Student: The target is a multi-ubiquitin domain-containing protein from Mesorhizobium, possibly just one domain: MSGKYEFRYGDTKVDSDQEFMTGAQIKAAIKTLVPAFDPSQDLVLEGRGNDADQVITDDQSVDLSHKHGGPKQFFSRPPTNFGGRA

The starting design is a 91-residue minibinder: SDEEIKQLISTYRYKAKQGEMTIEDKRQLIKEIVRKAAPGVSEEDVNRFADLKVKRFESMGISAEDFISAAQVILNAIKKGKFEELYRKLQ

Modelled complex:
């Protein structure tokens, strides 16, 4: 029984059983498949079409359903500032 | 076999929600995932894989419930034949 909800990090496919995952959960999942992943960097959801890229915070819930034509694509970006993170 | 794995994960998720999941429980969950999803793997490799994975997760400071989410991802990857790739990358 494969995971129903796929997302991607770089070239790596991640198969989840959860429709909704928090940023912290997504990072933990990526780390288990991509040992070089640095969870201290910002997790960024790549925008589709004209949508801007979106930084996903650790507490933010992401809908992993494929309602709009495919798996969500994530990448990492060095953090610029740490305002309000606590 | 799929039902056994799902039941195993459910048992550990319940334990995590009760605040009762130890590091040894985390190791045991990973070991059982590998045993059930990749039955040709030696016990030595099962133990080493679990040890390394749990060590990595502990360094991240994630909750037991978030660990369960990651364990399901590990299960799905191993079911698709990726154990050797994952193990090689840990070493």
């Amino acid at each position: 029984m494969s995971g129903k909800y796929e997302f991607r990090y770089g070239d790596t496919k991640v198969d989840s059983d959860q429709e909704f995952m928090t940023g912290a959960q997504i990072k933990a999942a990526i780390k288990t498949l991509v040992p070089a992943f640095d969870p201290s960097q910002d997790l960024v959801l790549e925008g589709r079409g004209n949508d801007a890229d979106q930084v996903i915070t650790d507490d933010q819930s992401v809908d992993l359903s494929h309602k709009h034509g495919g798996p969500k694509q994530f990448f990492s970006r060095p953090p610029t500032n740490f305002g309000g993170r606590a | 076999s799929d039902e056994e794995i799902k039941q195993l994960i459910s048992t550990y998720r319940y334990k995590a929600k009760q605040g009762e999941m130890t590091i040894e429980d985390k190791r045991q969950l990973i070991k059982e995932i590998v045993r059930k999803a990749a039955p040709g793997v030696s016990e030595e490799d099962v133990n080493r894989f679990a040890d390394l994975k749990v060590k990595r997760f502990e360094s991240m400071g994630i909750s037991a419930e978030d660990f369960i989410s990651a364990a399901q991802v590990i299960l799905n990857a191993i079911k698709k034949g990726k154990f050797e790739e994952l193990y090689r990358k840990l070493q």

How does it sit?

Tutor: Nothing here is measured; a model predicts every structure and every effect on binding. The binder mainly uses its third and fourth helices. Its Phe57, Met60 and Val73 cover a target helix around Ala28, Ala29, Lys31, Thr32 and Leu33. Alongside, its Gln72, Asn76 and Lys80 make polar contacts with the target's Asp15 and Asp17. Each step edits the best binder so far, called the parent, and only an improvement replaces it.

Student: What do Ile68 to Val and Ser69 to Val do to binding?

Tutor: They greatly strengthen predicted binding, and both are kept. Position 69 trades a hydrogen bond to the target's Gln18 for packing against it, and still touches target Gln25. Position 68 has no lasting contact either way. Nonpolar packing at 69 may be the benefit, but the edits come together.

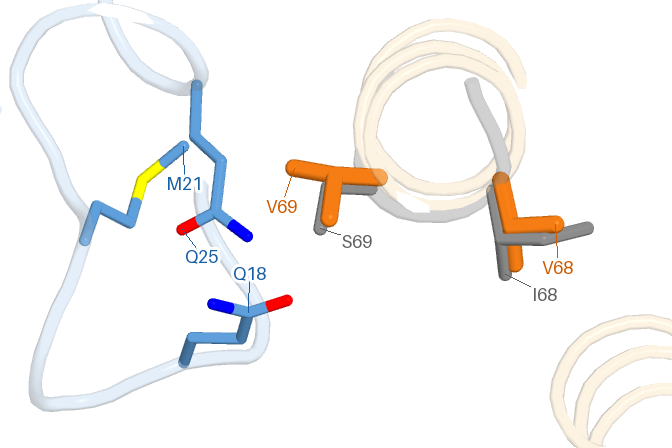
Ser69 to Val and Ile68 to Val near target Gln18, Met21 and Gln25, with old side chains gray, new ones orange and target residues blue. These views use one predicted model apiece and draw its polar contacts as dashes; the text counts only contacts that most of the models share.

Student: Is a variant with Asp25 to Ser and Lys53 to Tyr going to bind worse?

Tutor: Yes, far worse in the prediction, so the parent stays. Tyr53 rests against target Thr32 without lysine's hydrogen bonds, and binder Gln72 stops packing against target Asp17. Binder position 25 has no steady contact, and the blame cannot be divided.

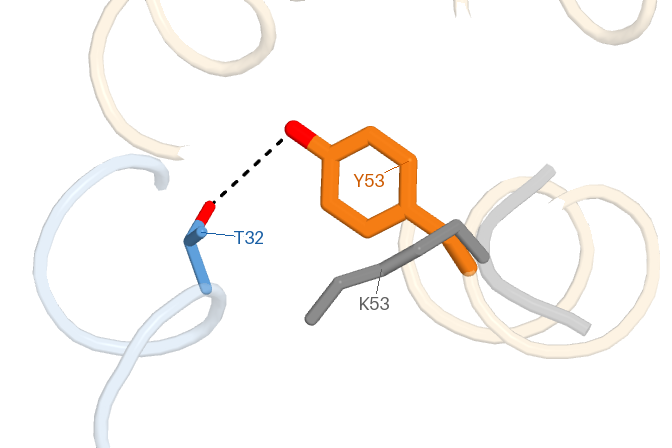
Lys53 to Tyr beside target Thr32.

Student: With Lys53 to Tyr, Ser59 to Glu and Leu86 to Met, would the binder hold on more firmly?

Tutor: Yes, more firmly as modelled, and all three carry forward. This time Tyr53 both packs against target Thr32 and hydrogen-bonds to its backbone. Position 59 stays out of steady contact, and Met86 only grazes target Leu33, where leucine packed. Tyrosine's value seems to depend on the accompanying edits.

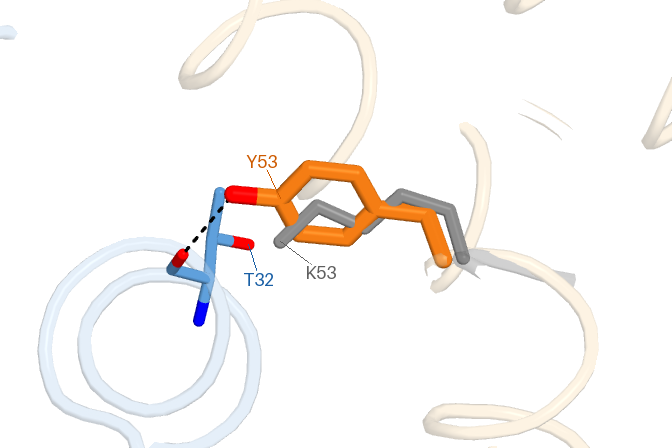
Lys53 to Tyr with target Thr32.

Student: I'm worried Leu90 to Ala might wreck binding. Should I be?

Tutor: No, it is expected to enhance it, and Ala90 joins the parent. Neither side chain steadily touches the target. Binder Arg56 gains a hydrogen bond to target Thr32's backbone, so the benefit may be indirect.

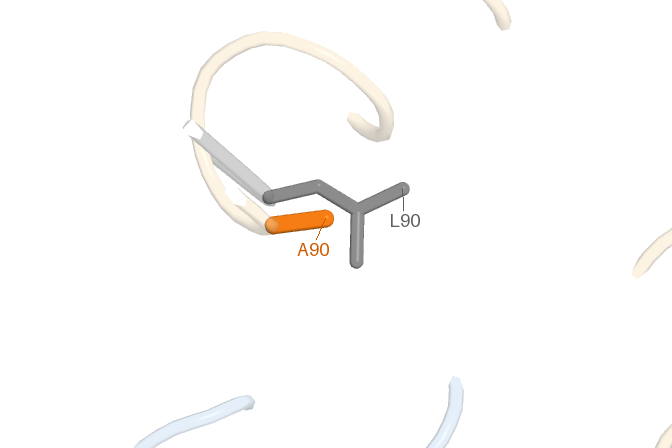
Leu90 to Ala, with no target residue close enough to draw.

Student: What does Val69 to Asn do?

Tutor: It sharply weakens predicted binding. Valine packs against target Gln25, whereas asparagine only brushes it and Gln18. The binder's Gln72 and Asn76 also lose their hydrogen bonds to the target. This spot appears to prefer nonpolar packing.

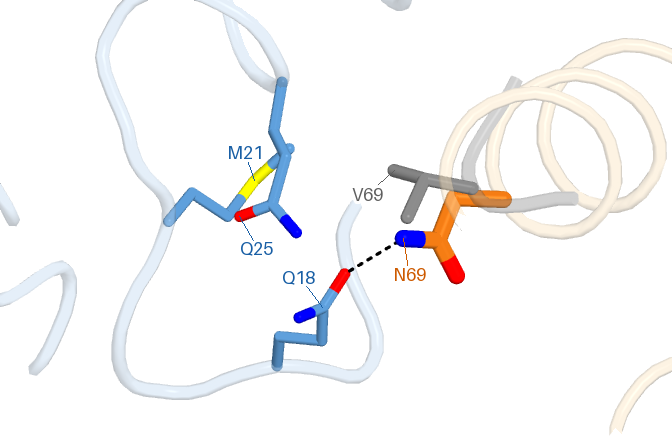
Val69 to Asn near target Gln18, Met21 and Gln25.

Student: Will Tyr53 to Phe, Phe57 to Arg and Ile74 to Met bind worse?

Tutor: Yes, the computed result is far worse. Phe53 lacks the hydroxyl for bonding to target Thr32's backbone, and Met74 keeps little of isoleucine's contact with that threonine. Arg57 hydrogen-bonds to target Lys31 and Thr32 but leaves Ala28, while binder Arg56 loses its backbone bonds. The new polar contacts apparently cannot repay these losses.

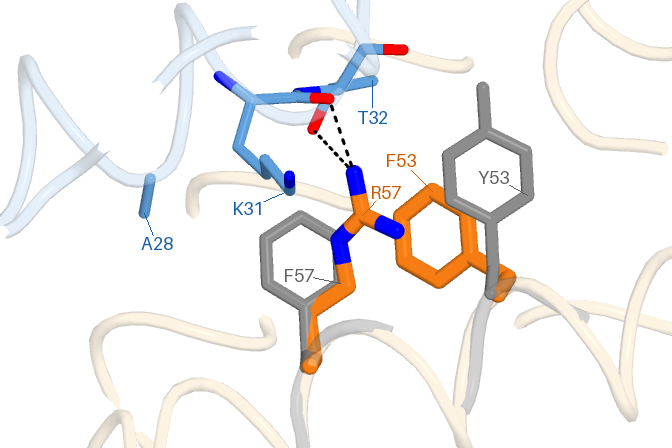
Phe57 to Arg and Tyr53 to Phe near target Ala28, Lys31 and Thr32.

Student: Would Val69 to Thr give a firmer hold?

Tutor: No, a looser one is predicted. Threonine keeps the packing against target Gln25 and adds a hydrogen bond to Gln18, though binder Val73 loses target Thr32. Since threonine is shaped like valine, its hydroxyl may cost more to pull from water than the bond returns.

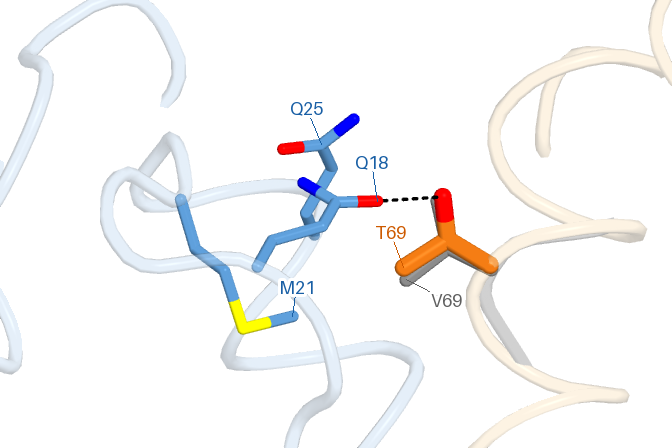
Val69 to Thr near target Gln18, Met21 and Gln25.

Student: Should I worry about Val73 to Tyr?

Tutor: Yes, binding is predicted to worsen greatly. Valine nestles against the target's Ala29, Thr32 and Leu33. The variant has no reliable placement, so crowding by the ring is only an inference.

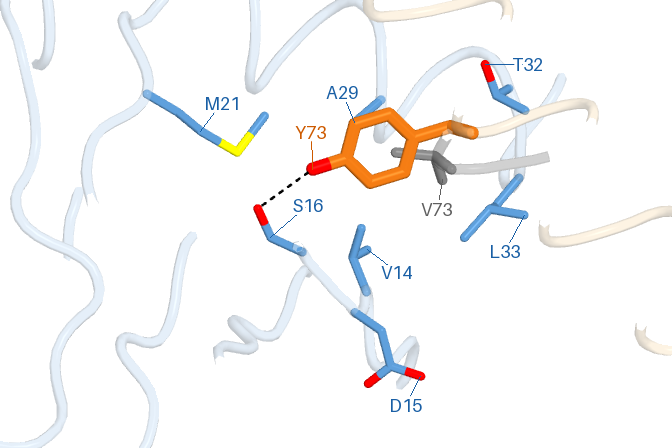
Val73 to Tyr near target Ala29, Thr32 and Leu33.

Student: What happens with Val73 to Trp and Lys89 to Gln?

Tutor: Modelled binding falls steeply. The edits replace that small valine and a lysine lying against target Pro35, and the resulting complex is too uncertain to read. Bulk at 73 is again a plausible cause, though not isolated here.

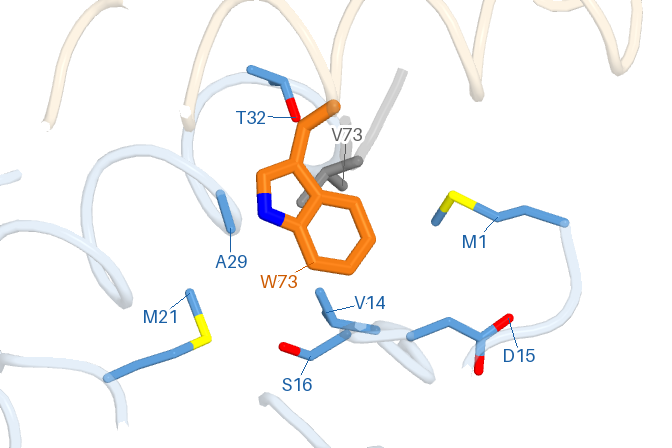
Val73 to Trp near target Val14, Ala29 and Thr32.

Student: Is the Val73 to Asn variant going to bind worse?

Tutor: Yes, much worse by prediction. Asparagine keeps target Ala29 but loses Thr32 and Leu33, and the binder's Arg56 and Phe57 shed contacts too. Modest size seems insufficient: this patch probably needs a hydrophobic partner.

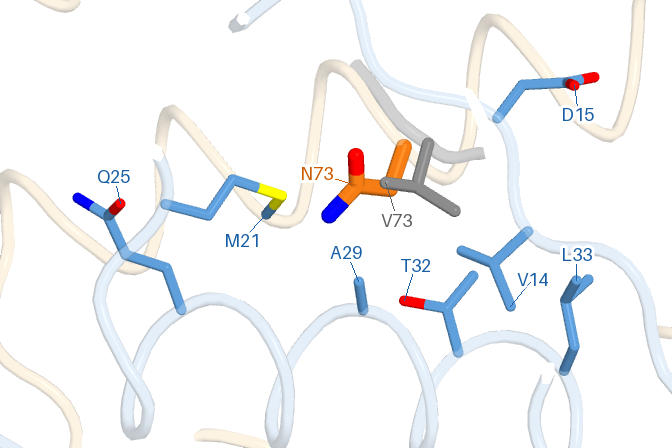
Val73 to Asn near target Ala29, Thr32 and Leu33.

Student: Would Tyr53 to Phe, Arg56 to Phe and Lys79 to Arg grip more firmly?

Tutor: No, less firmly in the model. Arg56 hydrogen-bonds to the backbone of target Lys31 and Thr32 and lies against Lys31 and Pro35; Phe56 keeps none of this. Phe53 also loses its backbone bond, while position 79 skims target Ser2 either way. Removing hydrogen-bond donors probably hurts.

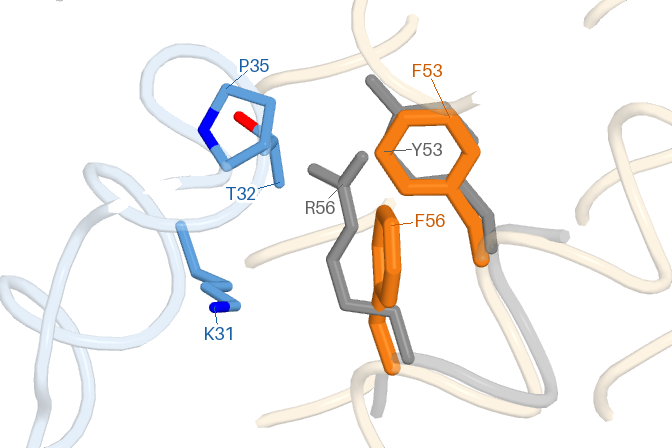
Arg56 to Phe and Tyr53 to Phe near target Lys31, Thr32 and Pro35.

Student: Could Tyr53 to Ile, Met60 to Ile and Val69 to Ile wreck binding?

Tutor: Yes, a large loss is expected. Ile53 lets go of target Thr32. Met60 spans target Lys27, Lys31 and Pro39, but Ile60 reaches only Lys31, and Ile69 merely grazes target Gln25 and nearby residues. Shape and reach seem to matter beyond hydrophobicity.

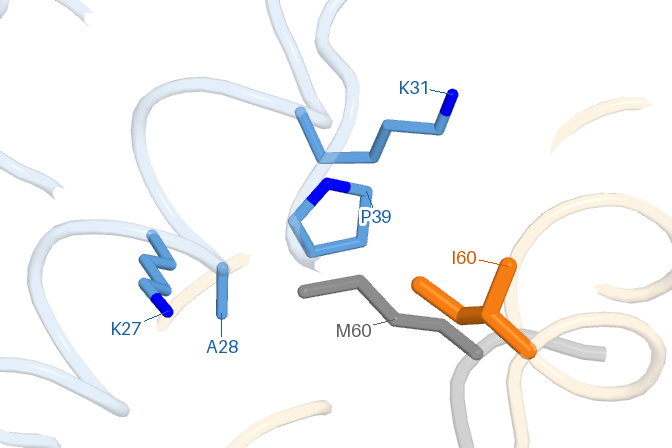
Met60 to Ile near target Lys27, Lys31 and Pro39.

Student: What do Tyr53 to Gly, Met60 to Arg and Val73 to Leu do?

Tutor: They severely weaken predicted binding, leaving no trustworthy arrangement to inspect. Glycine removes the ring beside target Thr32, arginine could bring positive charge near the target's lysines, and leucine may crowd valine's spot. No single cause can be picked out.

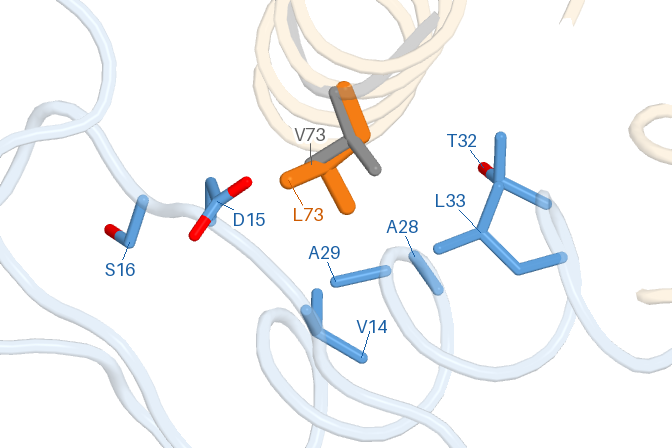
Val73 to Leu, laid onto the parent's pose, near target Ala29, Thr32 and Leu33.

Student: Will Phe57 to Glu with Met86 to Trp bind worse?

Tutor: Yes, far worse as computed. The parent's Phe57 covers target Ala28, Lys31 and Thr32, and its Met86 meets target Leu33. The variant cannot be placed with confidence; either the charge or the bulk could be responsible.

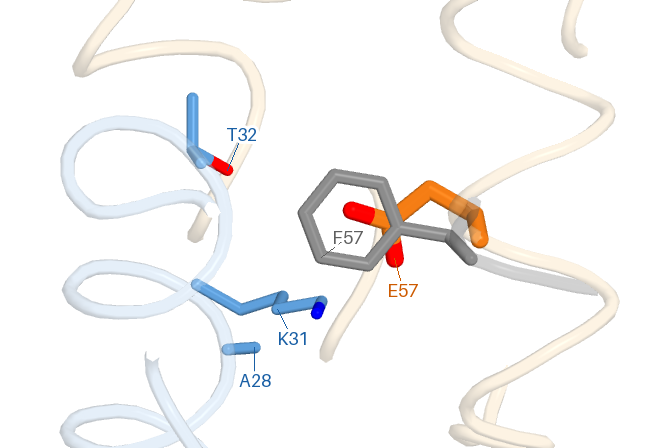
Phe57 to Glu near target Ala28, Lys31 and Thr32.

Student: Would Met60 to Gln, Asp66 to Thr and Lys80 to His tighten the hold?

Tutor: No, they are predicted to loosen it. Gln60 retains only target Pro39, and Thr66 loses aspartate's hydrogen bond to target Gln25. His80 exchanges a salt bridge with target Asp15 for contact with Ser2, and binder Asn76 loses its hydrogen bonds. Any of these could contribute.

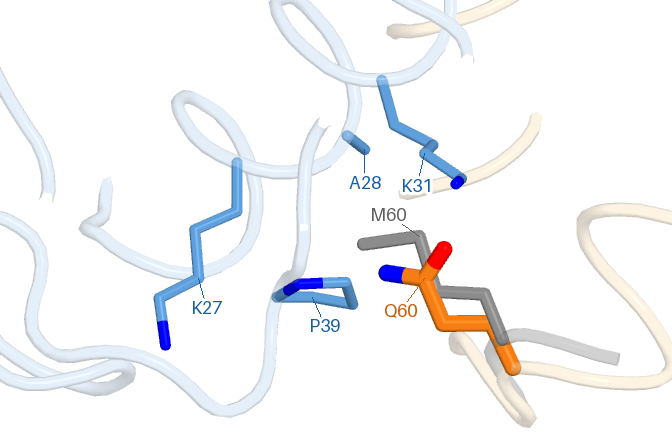
Met60 to Gln near target Lys27, Lys31 and Pro39.

Student: Should Phe57 to Glu alone worry me?

Tutor: Yes, predicted binding is much worse. Glutamate makes no lasting contact where the ring lay on the target helix, and binder Asn76 loses its bonds to target Asp15 and Asp17. A carboxylate probably prefers water to this largely nonpolar surface.

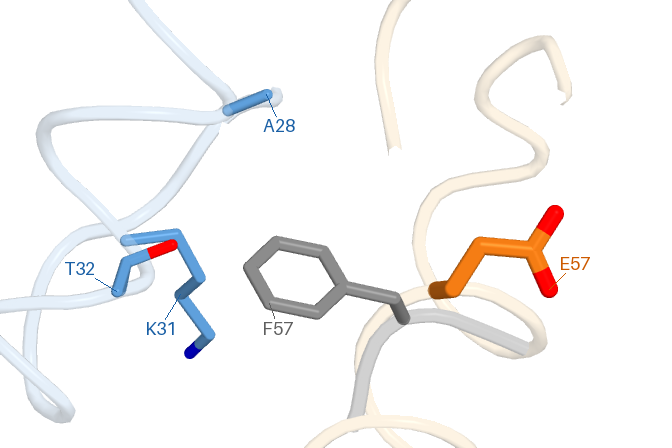
Phe57 to Glu with target Ala28, Lys31 and Thr32.

Student: What does Asp66 to Trp do to binding?

Tutor: It weakens it greatly in the model. Tryptophan lies against target Ala24 and Ala28 but gives up the hydrogen bond to Gln25. Binder Met60 loses target Lys27, and binder Asn76 its bond to target Asp17, suggesting the ring disturbs the wider fit.

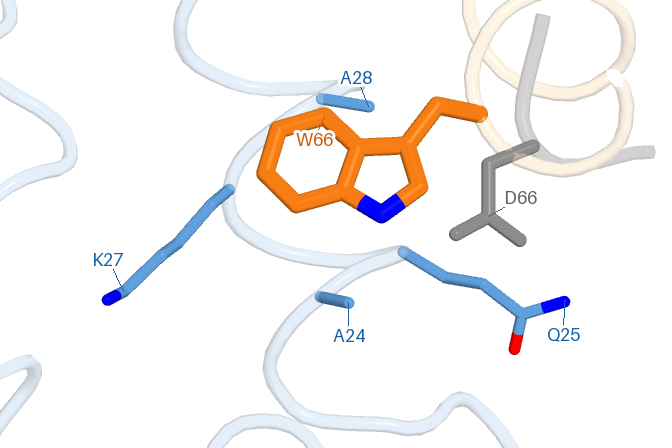
Asp66 to Trp near target Ala24, Gln25 and Ala28.

Student: Is Met60 to Trp with Val73 to His going to bind worse?

Tutor: Yes, it is expected to be far worse. Trp60 keeps methionine's partners and adds target Ala28. His73 reaches target Asp15's backbone, Ser16 and Met21 but leaves Thr32 and Leu33, and binder Asn76 loses its hydrogen bonds. The earlier single edits make position 73 the likelier culprit.

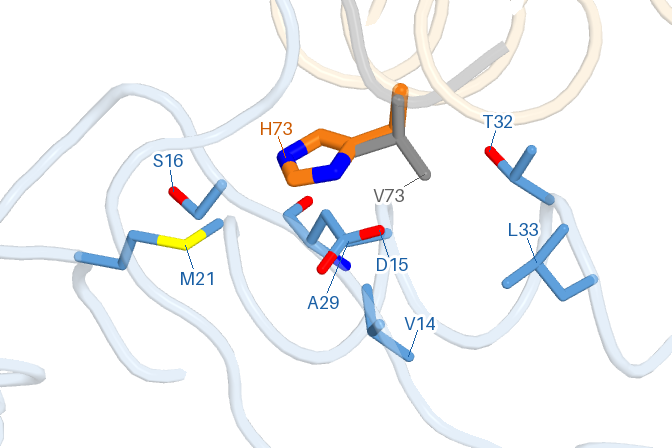
Val73 to His near target Asp15, Ser16, Met21 and Ala29.

Student: With Phe57 to Met, would the binder hold more firmly?

Tutor: No, about as firmly as before by prediction, so the parent stays. Methionine keeps target Ala28 and Lys31 but loses Thr32, while the binder's Met60 and Ile62 also settle against target Ala28. Hydrophobic cover seems more important here than an aromatic ring.

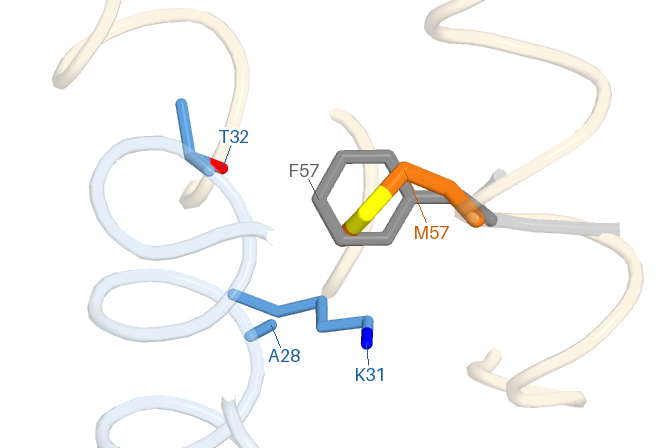
Phe57 to Met near target Ala28, Lys31 and Thr32.

Student: Which design is best overall?

Tutor: The one carrying Lys53 to Tyr, Ser59 to Glu, Ile68 to Val, Ser69 to Val, Leu86 to Met and Leu90 to Ala. It is predicted to bind far better than the start, with a confidently modelled interface: SDEEIKQLISTYRYKAKQGEMTIEDKRQLIKEIVRKAAPGVSEEDVNRFADLYVKRFEEMGISAEDFVVAAQVILNAIKKGKFEEMYRKAQ

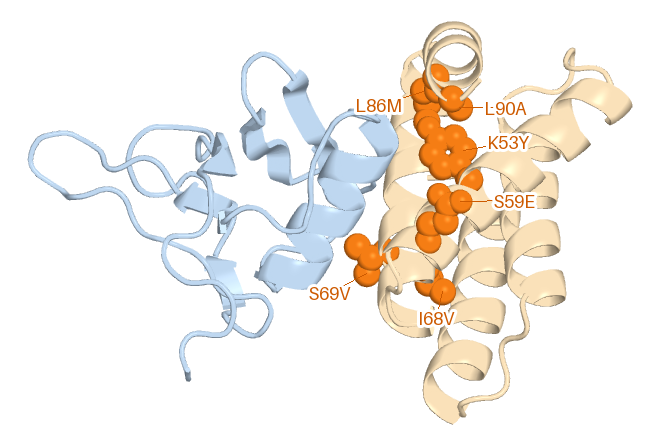
The whole final complex, with the target pale blue, the binder pale orange and side chains that differ from the start as orange spheres.

Student: So what does this target want from a binder?

Tutor: The predictions favor fitted hydrophobic side chains along the target helix: small Val73 against its Ala29, Thr32 and Leu33, Phe or Met at 57 over its Ala28 and Lys31, and Val69 against its Gln25. They also lean toward a long Met60 and toward Tyr53 and Arg56 as donors to the target backbone, though that evidence comes from combined edits. Around these, the best design keeps Asp66 bonded to target Gln25, and Gln72, Asn76 and Lys80 engaging the target's Asp15 and Asp17. The predictions disfavor bulky or polar residues at 73, polar ones at 69, a negative charge at 57 and tryptophan at 66, even when such edits add contacts.